Designing a minibinder against Mini-ribonuclease 3

How can a small helical protein hold a surface that mixes greasy side chains, polar groups and exposed backbone? It must cover the nonpolar patches while replacing the hydrogen bonds that the polar ones make with water. That is the problem posed by this site on Mini-ribonuclease 3 from Clostridiaceae. However plausible they look, all the structures and binding effects here are computed, not measured.

Target sequence: MISPLSAHAAAQINPLNLAFLGDTVWEGYVRDRLFLSLQNAPAQVLHHSCVAYVRASSQSDALEAWTNELSEEEEGILRRGRNQKPGHCPRNVLKADYRRATGFEALLGYVYLLGDALRLQHLMTLAFERIQETLGEGEAIQSPPARPAQDPSCAERNSP

Starting binder, 94 residues: QSASGFVRIKKAMHAMVQTLIADERAKYENGEISEADYEAAEQKYKAIGALANKYIDAKEEGKLSKEEFEDLQREFAAAMGEEALKEFLDWVNQ

In the starting model, the binder's first helix lies along the target's Ser37, Leu38, Val45, His48 and Ser49, while its fourth helix meets the loop from Leu38 to Pro42. Each mutant is made from, and compared with, the best design so far, initially this one.

1. Q: What consequence does changing the binder's arginine 8 to aspartate, alanine 12 to threonine, glutamine 18 to glycine and glutamate 87 to valine have for binding?
A: Predicted binding becomes weaker, and the mutant is dropped. Originally, Arg8 hydrogen-bonds to the target's Ser37 backbone, Ala12 rests on its Leu38, Gln18 grazes its Arg55 and Glu87 meets its Pro42. The mutant cannot be placed reliably. Glycine may loosen the first helix, or threonine may crowd the interface, but no substitution can be singled out.

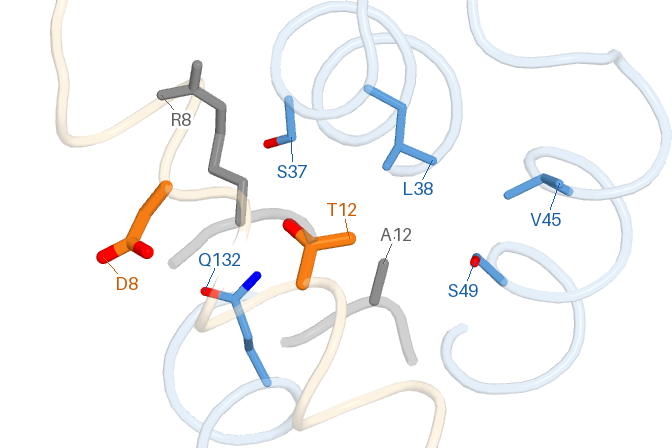
Alanine 12 to threonine and arginine 8 to aspartate near the target's Ser37, Leu38 and Ser49, with old side chains gray, new ones orange and target residues blue. These views use one predicted model apiece and draw its polar contacts as dashes; the discussion ignores those that don't recur across predictions.

2. Q: Does the binder gain or lose affinity with alanine 12 to threonine, glutamine 18 to glutamate, alanine 26 to isoleucine and glutamine 94 to phenylalanine?
A: It loses much of its predicted affinity and is set aside. No dependable complex emerges. In the starting design, Ala26 touches the target's Asn92, and Gln94 hydrogen-bonds to its Asn40, which phenylalanine's side chain cannot do. Threonine at position 12 is again a suspect, though again accompanied.

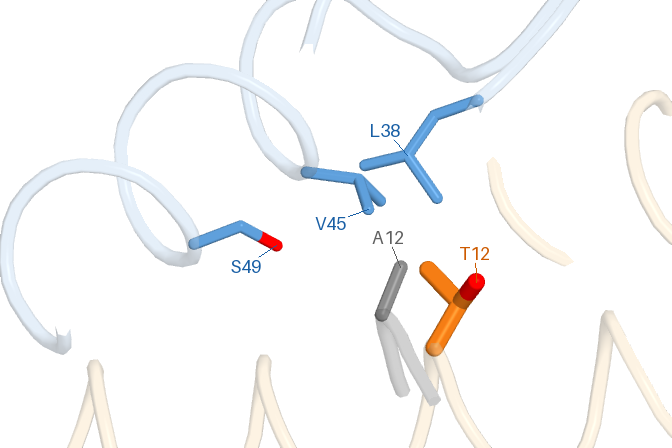
Alanine 12 to threonine beside the target's Leu38, Val45 and Ser49.

3. Q: Does changing the binder's alanine 12 to proline, tyrosine 28 to threonine and lysine 46 to glutamate favour or disfavour binding?
A: The prediction strongly disfavours it, so none is kept. Ala12's backbone hydrogen-bonds to the target's Ser49, Tyr28 leans on its Pro148, and Lys46 has no lasting partner. The mutant's position is uncertain. Proline lacks an amide hydrogen and kinks helices, making it a plausible but unproven cause.

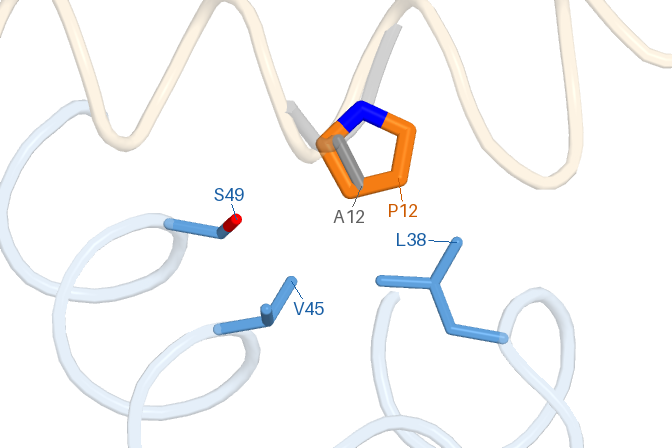
Alanine 12 to proline, overlaid on the earlier pose, by the target's Leu38, Val45 and Ser49.

4. Q: With tryptophan 91 to tyrosine, the binder holds the target about as well as before. True or false?
A: False; predicted binding is far worse, and tryptophan stays. In the fourth helix, Trp91 nestles against the target's Leu38, Asn40, Ala41, Pro42 and Val45 and hydrogen-bonds to its Gln39 backbone. Tyrosine yields no trustworthy arrangement. Its smaller ring probably covers too little, and its hydroxyl sits differently from tryptophan's ring NH.

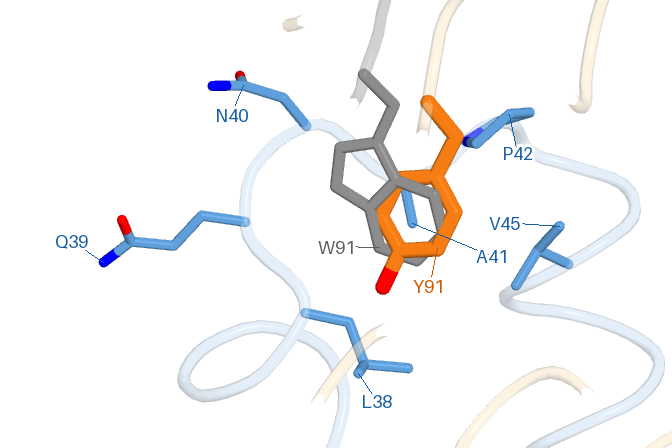
Tryptophan 91 to tyrosine beside the target's Leu38 to Pro42 and Val45.

5. Q: What does lysine 11 to leucine do to binding?
A: Predicted binding becomes much stronger, and this is now the best design so far. In the binder's first helix, Lys11 lies against the target's Gln132; leucine keeps that contact and adds Leu135. A nonpolar side chain probably suits this spot better than a charge. The binder also shifts: its His14 trades packing on the target's Leu135 for Gly138, and its Glu29 backbone gains a hydrogen bond to the target's Arg91.

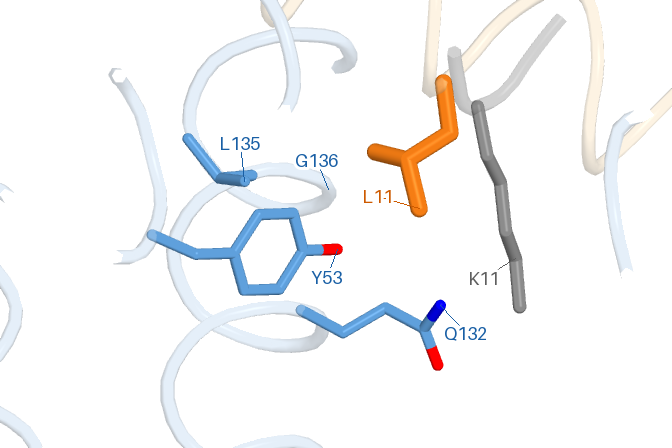
Lysine 11 to leucine near the target's Gln132 and Leu135.

6. Q: Is affinity gained or lost with the binder's arginine 8 to glutamine, histidine 14 to arginine and glutamate 35 to lysine?
A: Neither; computed affinity is roughly conserved, and the set is not adopted. Gln8 only brushes the target's Ser37, losing arginine's hydrogen bond. Arg14 bonds to the target's Leu135 backbone, whereas histidine bonds to that of Glu139. Position 35 has no stable contact either way. Small gains and losses may cancel.

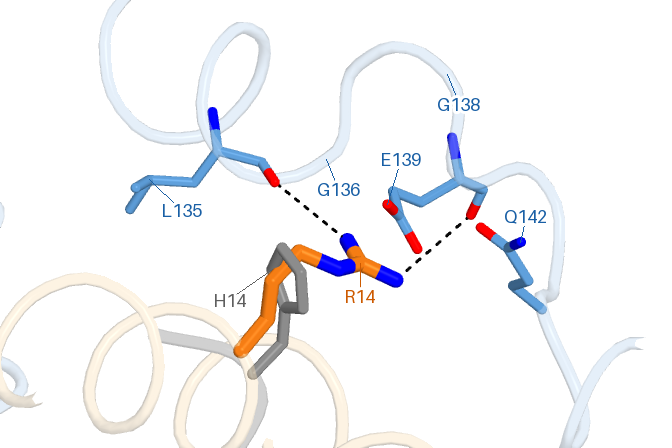
Histidine 14 to arginine near the target's Leu135, Gly138 and Glu139.

7. Q: Does the binder's tryptophan 91 to phenylalanine help or hinder binding?
A: It hinders predicted binding greatly and is discarded. Trp91's fit against the target's Leu38 loop and Val45 gives way to an unreliable model. Phenylalanine is smaller and cannot supply the hydrogen bond to the target's Gln39. Together with tyrosine, it suggests that an aromatic ring alone is not enough.

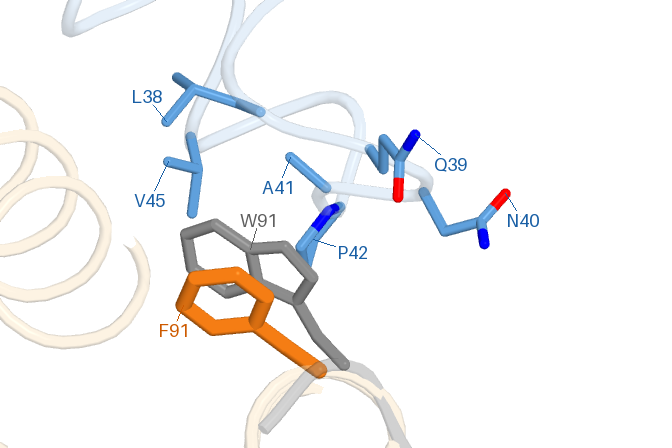
Tryptophan 91 to phenylalanine, overlaid on the earlier pose, by the target's Leu38 to Pro42 and Val45.

8. Q: The leucine 20 to methionine mutant and the best design so far bind about equally. True or false?
A: False; the mutant is predicted to bind worse, so leucine stays. Both side chains press on the target's His48 from the first helix, though the binder's Glu29 loses its hydrogen bond to the target's Arg91. The contacts explain little; flexible methionine may fit the histidine ring less snugly.

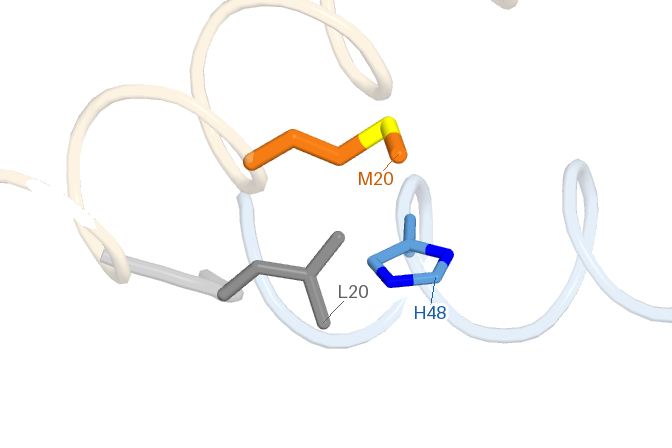
Leucine 20 to methionine beside the target's His48.

9. Q: How does binding respond to the binder's histidine 14 to arginine, glutamine 18 to lysine and aspartate 71 to glutamate?
A: It is predicted to strengthen, and all three are carried forward. Arg14 exchanges histidine's contacts with the target's Gly138 and Glu139 for hydrogen bonds to the backbone of Leu135 and Gly138. Lys18, like glutamine, makes only glancing contact, and position 71 in the third helix has no steady partner. The binder's Glu29 loses its bond to the target's Arg91. Arginine suits exposed carbonyls, but it brought no net gain in mutant 6, so credit stays with the group.

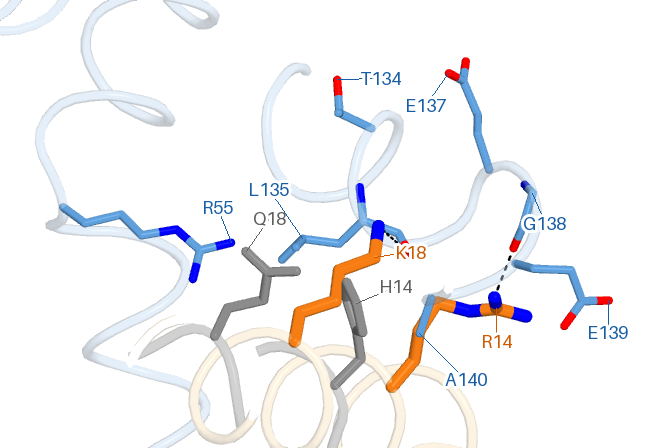
Histidine 14 to arginine and glutamine 18 to lysine near the target's Arg55, Leu135 and Gly138.

10. Q: Does the binder gain or lose affinity with leucine 11 to phenylalanine, arginine 14 to glutamate, glutamate 29 to serine and lysine 46 to histidine?
A: It suffers a large predicted loss, and none is retained. No credible complex is found. Phenylalanine may be too bulky for Leu11's place by the target's Gln132 and Leu135, and glutamate cannot donate Arg14's hydrogen bonds. The binder's Glu29 and Lys46 only skim the target beforehand, but the effects cannot be separated.

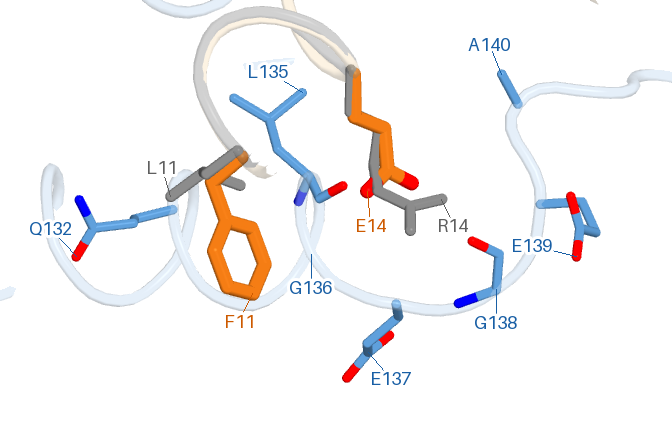
Arginine 14 to glutamate and leucine 11 to phenylalanine, overlaid on the earlier pose, near the target's Gln132, Leu135 and Gly138.

11. Q: Is binding favoured or disfavoured by the binder's lysine 18 to arginine, alanine 26 to tyrosine and glutamate 29 to arginine?
A: It is strongly disfavoured in the prediction, and the mutant is left behind. Positions 18 and 29 touch the target lightly before and after, and Tyr26 meets the target's Asn92 as alanine does. The binder's Arg14 loses its bond to the target's Gly138. These modest changes do not explain so large a drop.

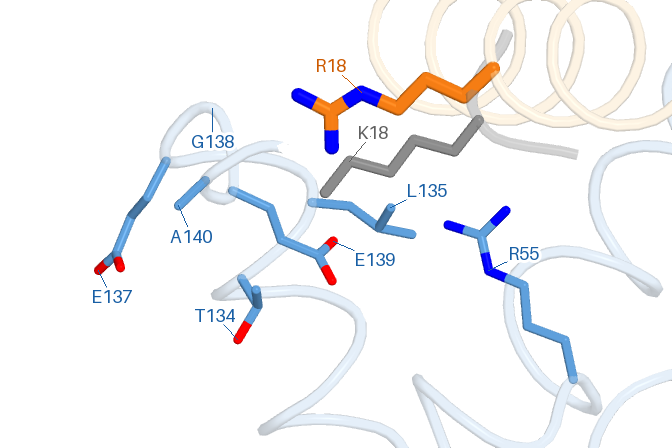
Lysine 18 to arginine near the target's Arg55, Leu135 and Gly138.

12. Q: Changing the binder's serine 4 to glutamate, arginine 8 to glutamine, alanine 52 to serine and asparagine 53 to aspartate leaves binding about equal. True or false?
A: False; predicted binding is better, making this the best design so far. Gln8 rests on the target's Ser37, as arginine does, and the other three have no steady contact. The changes appear elsewhere: the binder's Lys18 now lies against the target's Leu135 and bonds to its Glu137 backbone. The binder's Arg14 moves its hydrogen bonding to the target's Gly136, and Leu11 lets go of Leu135. The benefit seems indirect, with no single source identifiable.

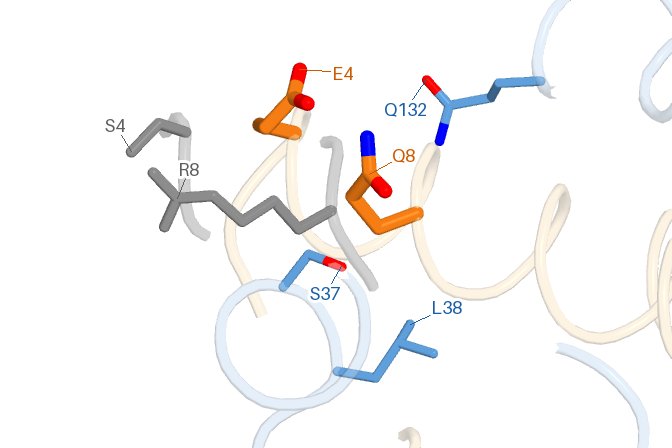
Arginine 8 to glutamine and serine 4 to glutamate, with the target's Ser37, Leu38 and Gln132.

13. Q: What follows for binding from the binder's lysine 18 to tyrosine, arginine 25 to histidine and tyrosine 28 to asparagine?
A: Predicted binding becomes much weaker, so these are dropped. Lys18 hydrogen-bonds to the target's backbone at Thr134, Leu135 and Glu137; tyrosine instead lies against Arg55 and Gln142 to Pro144. Positions 25 and 28 contribute little contact either way. The binder's Arg14 gains contacts, but its Glu29 loses a bond to the target's Asn92. Losing lysine's bonds is a likely, though not isolated, cause.

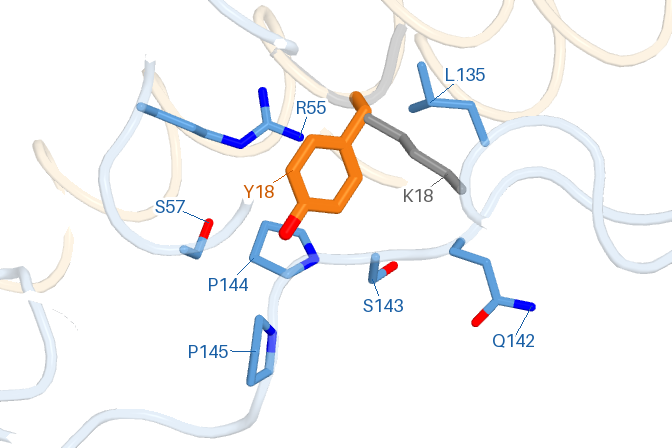
Lysine 18 to tyrosine among the target's Arg55, Leu135 and Gln142 to Pro144.

14. Q: Does leucine 20 to serine raise or lower the binder's affinity?
A: It lowers predicted affinity sharply and is not kept. Leucine covers the target's His48, which serine hardly reaches. The binder's Arg14 and Lys18 also lose contacts with the target's Gly136 and Glu137, despite gains at its own Glu29 and Glu87. Taken with methionine, this suggests that both nonpolar bulk and shape matter here.

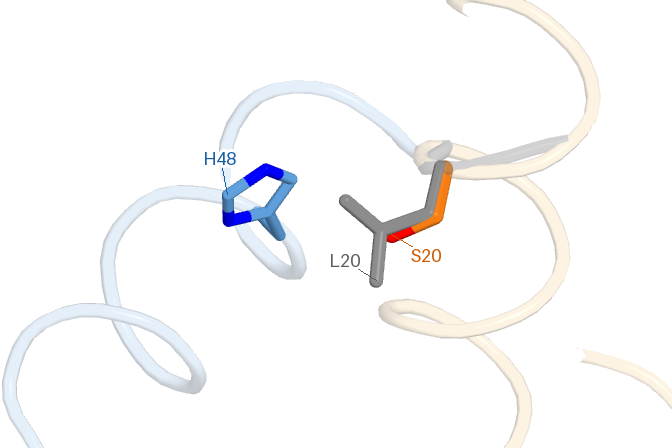
Leucine 20 to serine beside the target's His48, with the old binder overlaid on the new pose.

15. Q: Does the binder's asparagine 30 to aspartate favour or disfavour binding?
A: It does neither appreciably in the prediction, and asparagine stays. Asn30, in the first helix, grazes the target's Arg91 and Asn92; aspartate forms a salt bridge with Arg91. However, the binder shifts, and its Lys18 loses the bond to the target's Glu137. That loss, or competition from water, may offset the new charge pair.

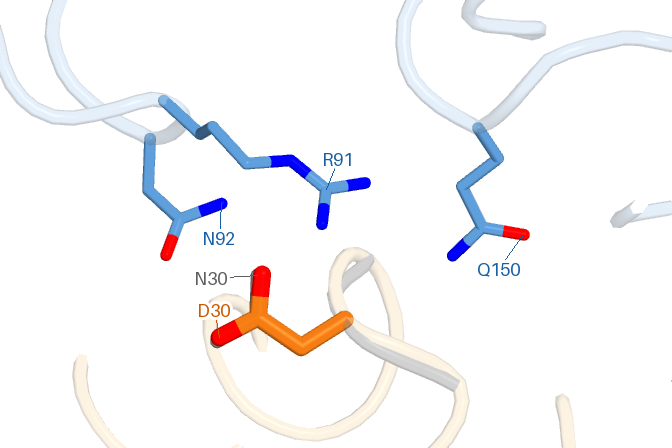
Asparagine 30 to aspartate near the target's Arg91 and Asn92, with the old binder overlaid on the new pose.

16. Q: The mutant with glutamine 8 to serine, lysine 18 to glutamine and aspartate 53 to arginine binds about as well as the best design so far. True or false?
A: False; it is predicted to bind worse and is set aside. Ser8 gives up packing on the target's Ser37, and Gln18 keeps only the Leu135 bond from lysine's network. Arg53, in the second helix, gains a salt bridge to the target's Glu139. The binder moves, engaging its Phe6 and Val7 but losing Thr19's bond to the target's Ala52. The new contacts apparently fail to repay the lost ones.

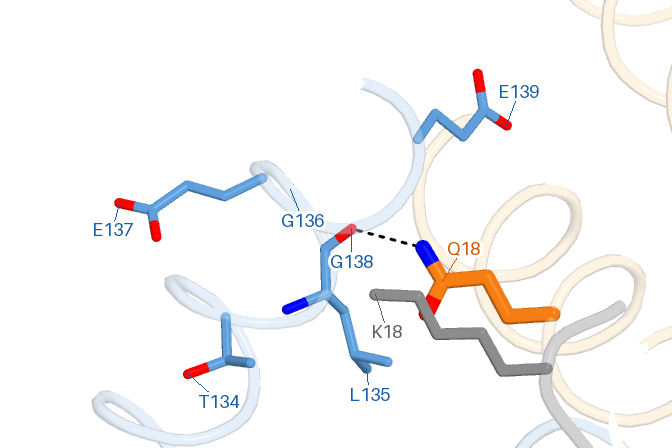
Lysine 18 to glutamine near the target's Thr134, Leu135 and Glu137.

The best design overall is mutant 12, which also carries the substitutions of mutants 5 and 9. It is predicted to bind far better than the start, with a confidently modelled interface.

Final sequence: QSAEGFVQIKLAMRAMVKTLIADERAKYENGEISEADYEAAEQKYKAIGALSDKYIDAKEEGKLSKEEFEELQREFAAAMGEEALKEFLDWVNQ

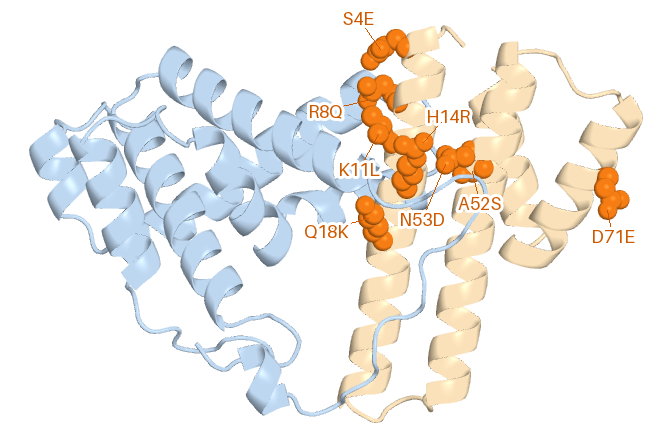
The whole final complex, with the target pale blue, the binder pale orange and side chains that differ from the start as orange spheres.

What does this target want from a binder? The predictions favour tryptophan at binder position 91, against the target's Leu38 loop and Val45, and leucine at 20, against its His48. They also favour leucine over lysine at 11, beside the target's Gln132. Single substitutions support each of these choices.

Less directly, they favour long, positively charged hydrogen-bond donors, Arg14 and Lys18, facing the target's backbone from Thr134 to Glu137, and a small alanine at 12, by its Leu38 and Ser49. The binder's Ala15, Met16 and Thr19 cover the target's Val45 to Ala52 stretch, though they are never varied.

The predictions argue against smaller aromatics at 91 and methionine or serine at 20, and more tentatively against threonine or proline at 12 and replacing Lys18. They show no net reward for added salt bridges that come at the expense of existing hydrogen bonds.